Side-chain swaps in a nanobody designed against ribosomal protein uL23

The target was large ribosomal subunit protein uL23: MNPRNVVIRPVVSEKSYALLAAGKYTFRVHDRAHKTQIRQAVEEIFGVRVLAVRTMNVKPKPKRRGHTSGHRRKWKKAVVQLHPDDSIELFEGQEA

The starting binder was a nanobody: EVQLVESGGGLVQAGGSLRLSCVASGIDVRGHILAWYRQPPGNERDWVATILLRGTNYADSVKGRFTVSRDNAKNTLYLQMNSLEPEDTATYYCWDFNNGIWGQGTLVTVSS

The two are predicted to dock like this:
Amino acid sequence: MNPRNVVIRPVVSEKSYALLAAGKYTFRVHDRAHKTQIRQAVEEIFGVRVLAVRTMNVKPKPKRRGHTSGHRRKWKKAVVQLHPDDSIELFEGQEA
Amino acid sequence: EVQLVESGGGLVQAGGSLRLSCVASGIDVRGHILAWYRQPPGNERDWVATILLRGTNYADSVKGRFTVSRDNAKNTLYLQMNSLEPEDTATYYCWDFNNGIWGQGTLVTVSS
């Protein structure tokens, strides 16, 4: 997979927002994405320096059956640590 | 609800120019990170350019030839393509990173 195709969208949650203060950005990525691909994509697309990437698989919510997207496909997220001098302004008014 | 509609593609000779448009609805382009990607025939989609809230980035293969911009009044993203080469032949898509939404694409064919 082309590395620049692995980033899907930002993950917006109370937890992901709190991580921004530590220079950590959370993204939904393709389930086949590797850390090296994610680092390359984020560096190129957003013009920033990436120090570290963590990935984790996220299980879909288990509460309701028969009315969930697909067959509960797992998705992958990545937490990306940027260089202290770099930032990605994801939201209007976000602190840089 | 969020829609992106590309236009401006067509047939152009090598060395020529085109400007692509991506008209957005359901979002304000001013507040979003937007990008252009392209998919050459028989190949994977590949990144072309990103416009950030502040600043722009380009793939090495298009630097100096392509310019991404936005017109907030028209809620439109543009890609100005100059010095076109046959290798630029592809379907071009706009992408709203904040929502993970793609447009339908517009075909650009560059003849030698």

Residues are numbered sequentially along each chain, without an antibody numbering scheme. The site on the target had a hydrophobic middle, including Val7, Pro10, Phe27, Ile45 and Phe46, bordered by the polar amino terminus and a loop running from Glu89 to Glu92. The binder set Phe97 of CDR3 into this middle, while CDR2 reached both the loop and the helix ending at target Phe46. Binder framework residues Glu44, Arg45 and Asp46 made polar contacts with target Asn2, Arg4 and Asn5.

Every structure and outcome described here was a computational prediction, and none was measured in a laboratory. Each mutant was made from, and compared with, the best design so far, called the parent.

The first mutant combined Thr50Tyr in CDR2 with Trp95Leu in CDR3, and predicted binding was improved. Tyr50 still lay against target Ile45, although it gave up the threonine's hydrogen bond to that residue's backbone. Trp95 had only grazed target Val7 and Ile8, and Leu95 made no lasting contact. Elsewhere, binder Phe97 gained contact with target Ile8, and binder Ile33 left target Phe46. Neither swap could be credited alone, and both were carried forward in the new parent.

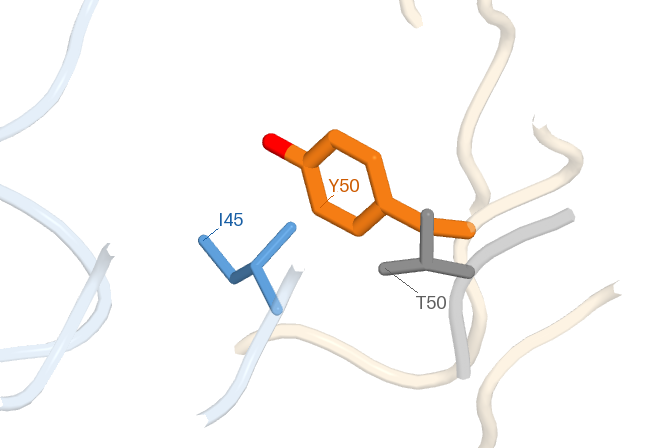
Thr50Tyr beside target Ile45, with the old side chain in gray, the new one in orange and the target in blue. These views use one predicted model apiece and draw its polar contacts as dashes; the text counts only contacts that most of the models share.

Pairing Tyr50Arg with Leu53Phe, both in CDR2, gave a large predicted loss. In the parent, Tyr50 rested on target Ile45, and Leu53 on target Glu89 and Phe91. The mutant could not be placed reliably on the target. A charged arginine may have been a poor partner for the nonpolar Ile45, but the phenylalanine could also have contributed.

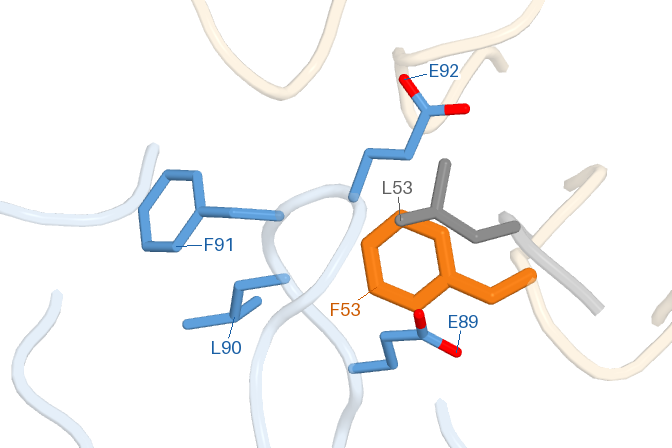
Leu53Phe overlaid on the parent's pose, with target Glu89, Leu90, Phe91 and Glu92.

A mutant carrying Leu53Phe and another CDR2 swap, Asn57Gln, was predicted to bind much more weakly. Phe53 spread across target residues Glu89 to Glu92. Gln57, one methylene longer than asparagine, leaned on target Ile45 but no longer hydrogen-bonded to its backbone. Binder Glu44 also lost its hydrogen bond to target Asn2, and binder Asp46 its salt bridge with target Arg4. Wider contact with the loop apparently did not make up for these polar interactions.

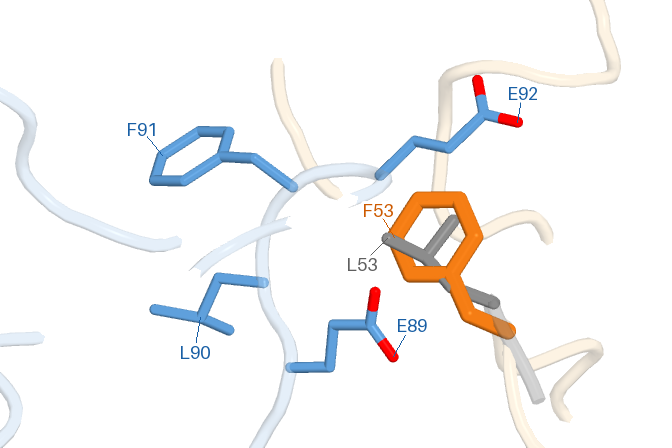
Leu53Phe next to the target loop from Glu89 to Glu92.

The single swap Tyr50Ile was expected to enhance affinity. Whereas tyrosine had met target Ile45, isoleucine reached both Ile45 and Phe46, and binder Asn57 gained a hydrogen bond to the backbone of target Glu44. The compact, branched side chain probably fitted this hydrophobic surface better and let CDR2 settle against the end of the helix. This mutant, with Ile50 and Leu95, became the parent.

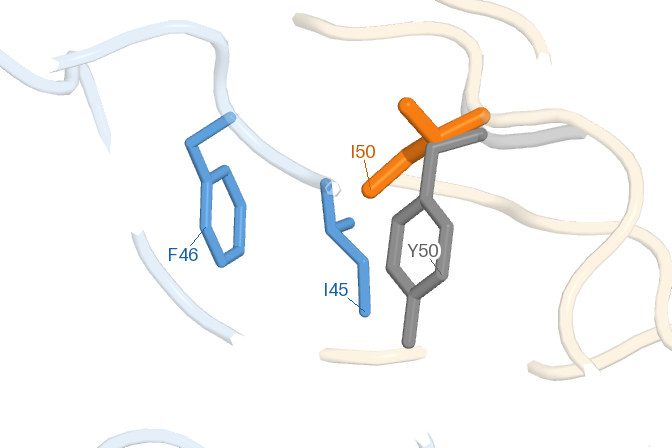
Tyr50Ile with target Ile45 and Phe46.

With Leu53Trp in CDR2 and Asn98Tyr in CDR3, the nanobody was far less likely to bind, by the model. Leu53 had lain along target Glu89, Phe91 and Glu92, while Asn98 had hydrogen-bonded to the backbone of target Leu90. No dependable complex emerged for the mutant. Both swaps directed bulky rings toward the same loop, so crowding was a plausible cause, although their effects could not be separated.

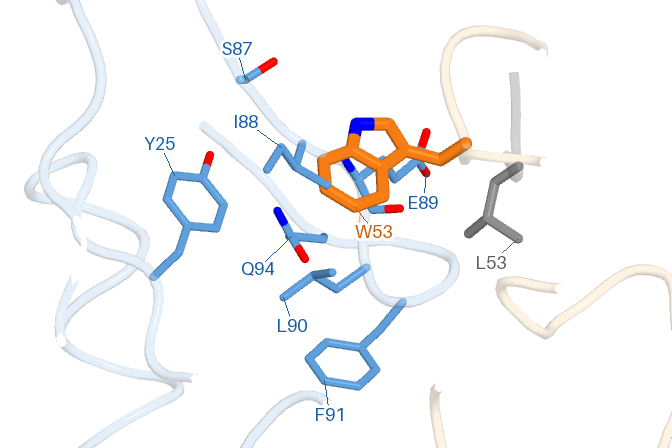
Leu53Trp overlaid on the parent's pose, among target residues including Tyr25, Glu89, Leu90 and Phe91.

Arg30Gly in CDR1 and Asn99Gln in CDR3 left predicted binding essentially unchanged. Arg30 had made no persistent contact, and Gly30 only brushed target Glu92. Residue 99 skimmed target Arg9 with either side chain, and binder Glu44 lost its contact with target Met1. Both swapped positions seemed peripheral to the interface, and the parent was retained.

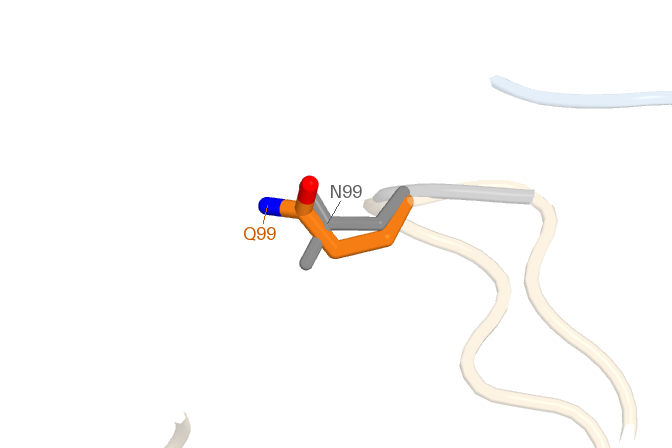
Asn99Gln, with no target residue near enough to be drawn.

Predicted binding was sharply reduced when Ile50Trp was combined with Phe97Met. The parent's Ile50 had covered target Ile45 and Phe46, and its Phe97 had nestled among target Val7, Ile8, Arg9, Pro10, Phe27 and Phe46. The model found no convincing arrangement for the mutant. Tryptophan may have been too large for its space, or flexible methionine a poor substitute for a flat ring.

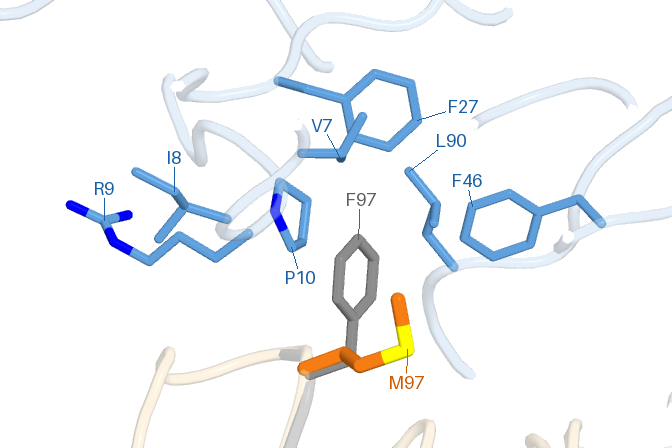
Phe97Met overlaid on the parent's pose, with target Val7 to Pro10, Phe27, Phe46 and Leu90.

Leu53Phe together with Asn99Ala produced a large predicted loss. Phe53 met the same target residues as leucine had, and Ala99 gave up only a glancing contact with target Arg9. Farther away, binder Glu44 lost its contact with target Met1 and its hydrogen bond to the backbone of target Asn2. These modest changes did not readily explain so large an effect, though Leu53Phe had now accompanied a loss with three different partners.

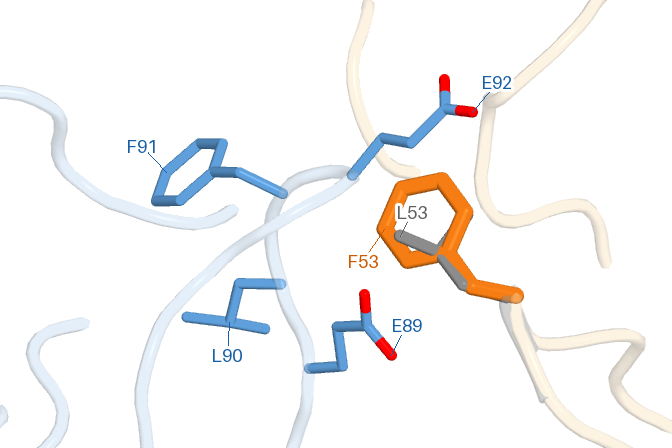
Leu53Phe with target Glu89, Leu90, Phe91 and Glu92.

Phe97Tyr alone was expected to reduce affinity greatly. The swap added just a hydroxyl group, yet the ring's close contacts with target Val7 to Pro10 and Phe46 became marginal, and that with target Phe27 disappeared. A buried hydroxyl needs both room and a hydrogen-bond partner, and this largely nonpolar pocket probably lacked one or both.

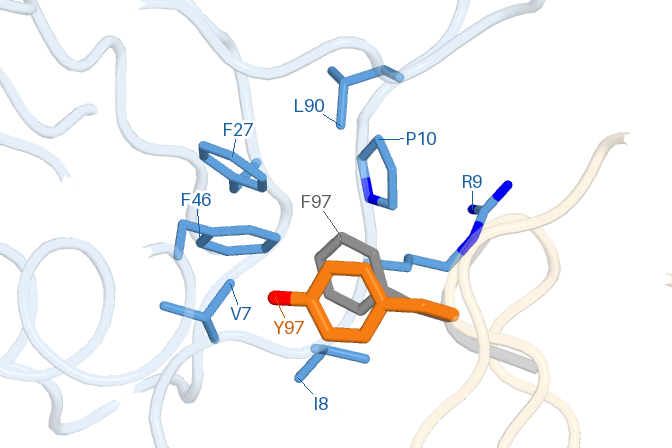
Phe97Tyr among target Val7 to Pro10, Phe27, Phe46 and Leu90.

The CDR2 mutant Leu52Asn was predicted to bind far more weakly. Leucine had sat against the ring of target Phe46, which asparagine scarcely reached. Binder Ile33 gained contact with that ring, but binder Leu53 lost target Phe91. Because leucine and asparagine are similar in shape, the result suggested that nonpolar character was what mattered here.

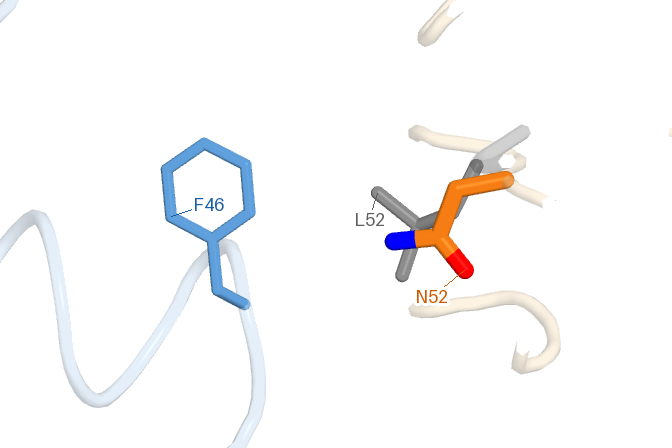
Leu52Asn beside target Phe46.

Combining Arg30His with Asn57Asp made the nanobody much less likely to bind, by the model. Arg30 had no stable partner to lose, whereas Asn57 had hydrogen-bonded to the backbone of target Glu44 and Ile45. The mutant's position on the target was uncertain. The parent's contacts pointed toward residue 57 as the cause, although a double swap could not establish this.

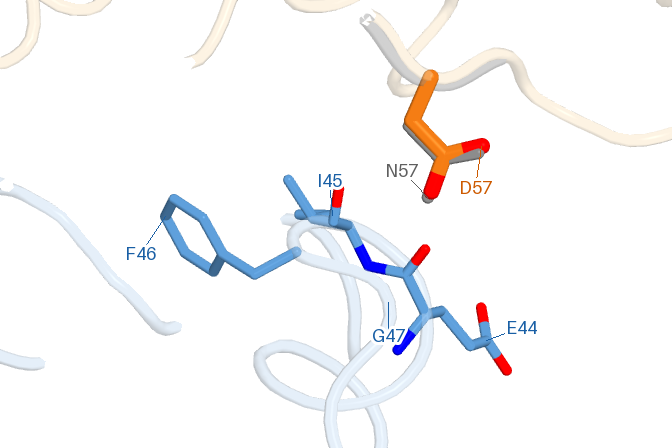
Asn57Asp overlaid on the parent's pose, with target Glu44, Ile45, Phe46 and Gly47.

After Arg54His in CDR2, predicted binding was about the same. The arginine's salt bridge with target Glu89 gave way to a hydrogen bond from histidine to the same residue. Salt bridges exposed to water often contribute little net stability, which may be why another polar contact served as well. The swap was not carried forward.

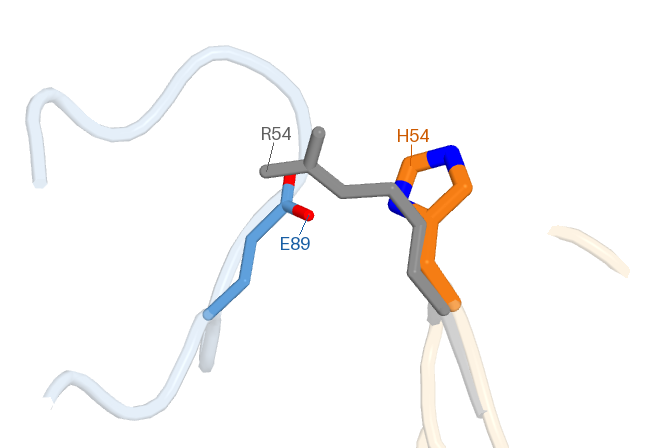
Arg54His beside target Glu89.

Asn57Asp on its own caused a large predicted loss. The model no longer settled on a bound arrangement, so this swap was enough to account for the earlier result with Arg30His. Asparagine's amide can donate hydrogen bonds to backbone carbonyls such as those of target Glu44 and Ile45. Aspartate has nearly the same shape but cannot donate, and its negative charge was probably repelled by those oxygens.

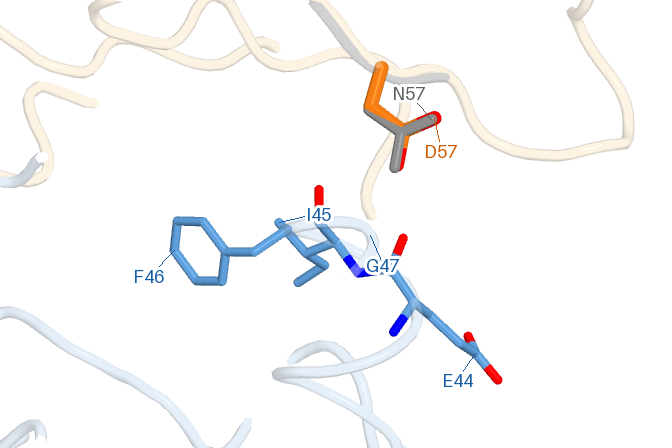
Asn57Asp superimposed on the parent's pose, near target Glu44 to Gly47.

Asn57Glu was expected to reduce affinity severely. No reliable complex was obtained, and hence no evident replacement for the asparagine's hydrogen bonds. Lengthening the acidic side chain did not help, and neutral glutamine had earlier lost the backbone bond too. Position 57 thus appeared to need both a donor group and the short reach of asparagine.

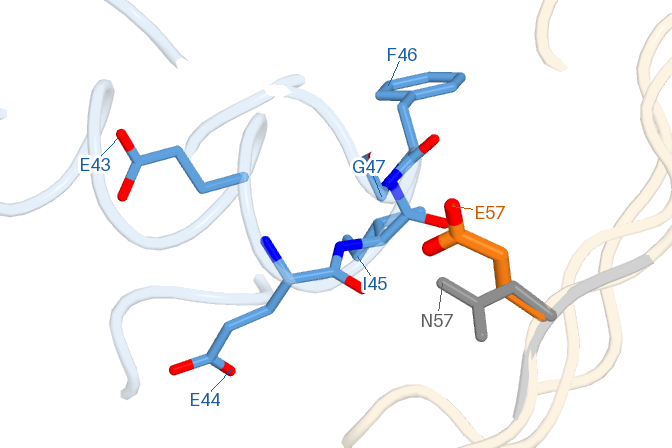
Asn57Glu superimposed on the parent's pose, near target Glu43 to Gly47.

With Ile50Asp, predicted binding was greatly reduced. Isoleucine had covered target Ile45 and Phe46, whereas the mutant could not be positioned with any certainty. Burying a carboxylate against these side chains would strip away its water without supplying a partner. That cost was a likely explanation, and a similar one may have applied to arginine at this position.

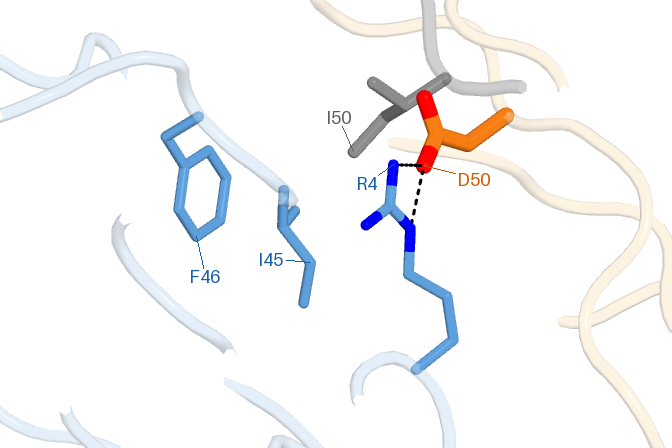
Ile50Asp with target Arg4, Ile45 and Phe46.

The adjacent CDR3 swaps Phe97Leu and Asn98Tyr gave a mutant predicted to bind much more weakly. It had no well-defined placement on the target. Leucine may have underfilled the pocket around target Pro10 and Phe46, while tyrosine may have been unable to reproduce the asparagine's hydrogen bond to target Leu90. Neither swap was tested alone.

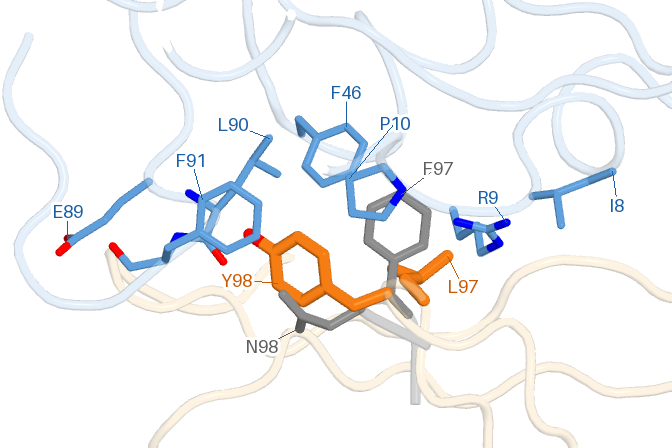
Phe97Leu and Asn98Tyr overlaid on the parent's pose, with target Ile8 to Pro10, Phe46 and Glu89 to Phe91.

Arg54Val with Asn98Ile brought a large predicted loss. Val54 could form no salt bridge and hardly reached target Glu89. Ile98 lost the hydrogen bond to target Leu90, although it lay against target Pro10, Leu90 and Phe91 and bonded through its own backbone to target Arg9. The new contacts apparently failed to repay the loss of one or both of the original polar interactions.

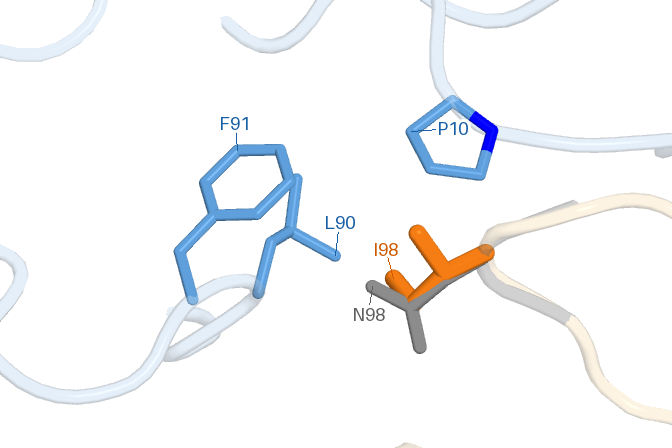
Asn98Ile with target Pro10, Leu90 and Phe91.

The best design overall was therefore the fourth mutant, which differed from the start by Thr50Ile and Trp95Leu. It was predicted to bind more tightly than the starting nanobody, and its interface was modelled with confidence.

Its sequence was: EVQLVESGGGLVQAGGSLRLSCVASGIDVRGHILAWYRQPPGNERDWVAIILLRGTNYADSVKGRFTVSRDNAKNTLYLQMNSLEPEDTATYYCLDFNNGIWGQGTLVTVSS

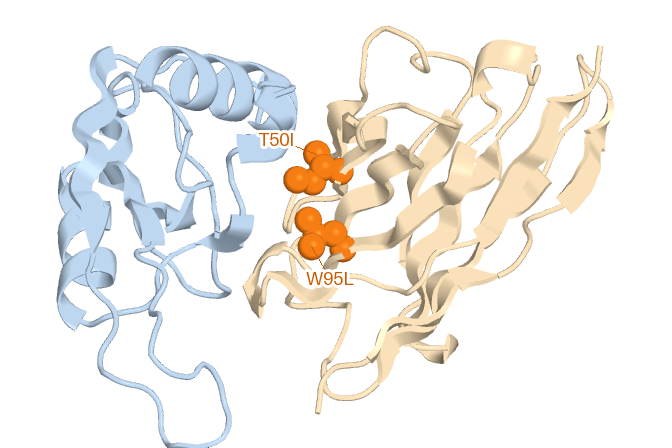
The final complex, with the target in pale blue, the binder in pale orange and the side chains changed by Thr50Ile and Trp95Leu as orange spheres.

The predictions favored a binder that covered the target's hydrophobic middle with closely fitting nonpolar side chains. Binder Phe97 filled the pocket lined by target Val7 to Pro10, Phe27 and Phe46, binder Ile50 covered target Ile45 and Phe46, and binder Leu52 also met Phe46. Around this core, short neutral amides bonded to the target's backbone, Asn57 at the end of the helix and Asn98 at target Leu90, though Asn98 was never varied alone. Binder framework residues Glu44 to Trp47 engaged the target's amino-terminal region and were never swapped. Position 54 accepted either arginine or histidine opposite target Glu89, and positions 30 and 99 appeared to contribute little.

The predictions disfavored charge at binder position 50, an acid at 57, a polar amide at 52 and even an added hydroxyl at 97. Aromatic replacements for Leu53 or Asn98 always accompanied large predicted losses, although only in double mutants. On this target, the model preferred snug hydrophobic fit and preserved backbone hydrogen bonds to larger side chains that simply touched more of the surface.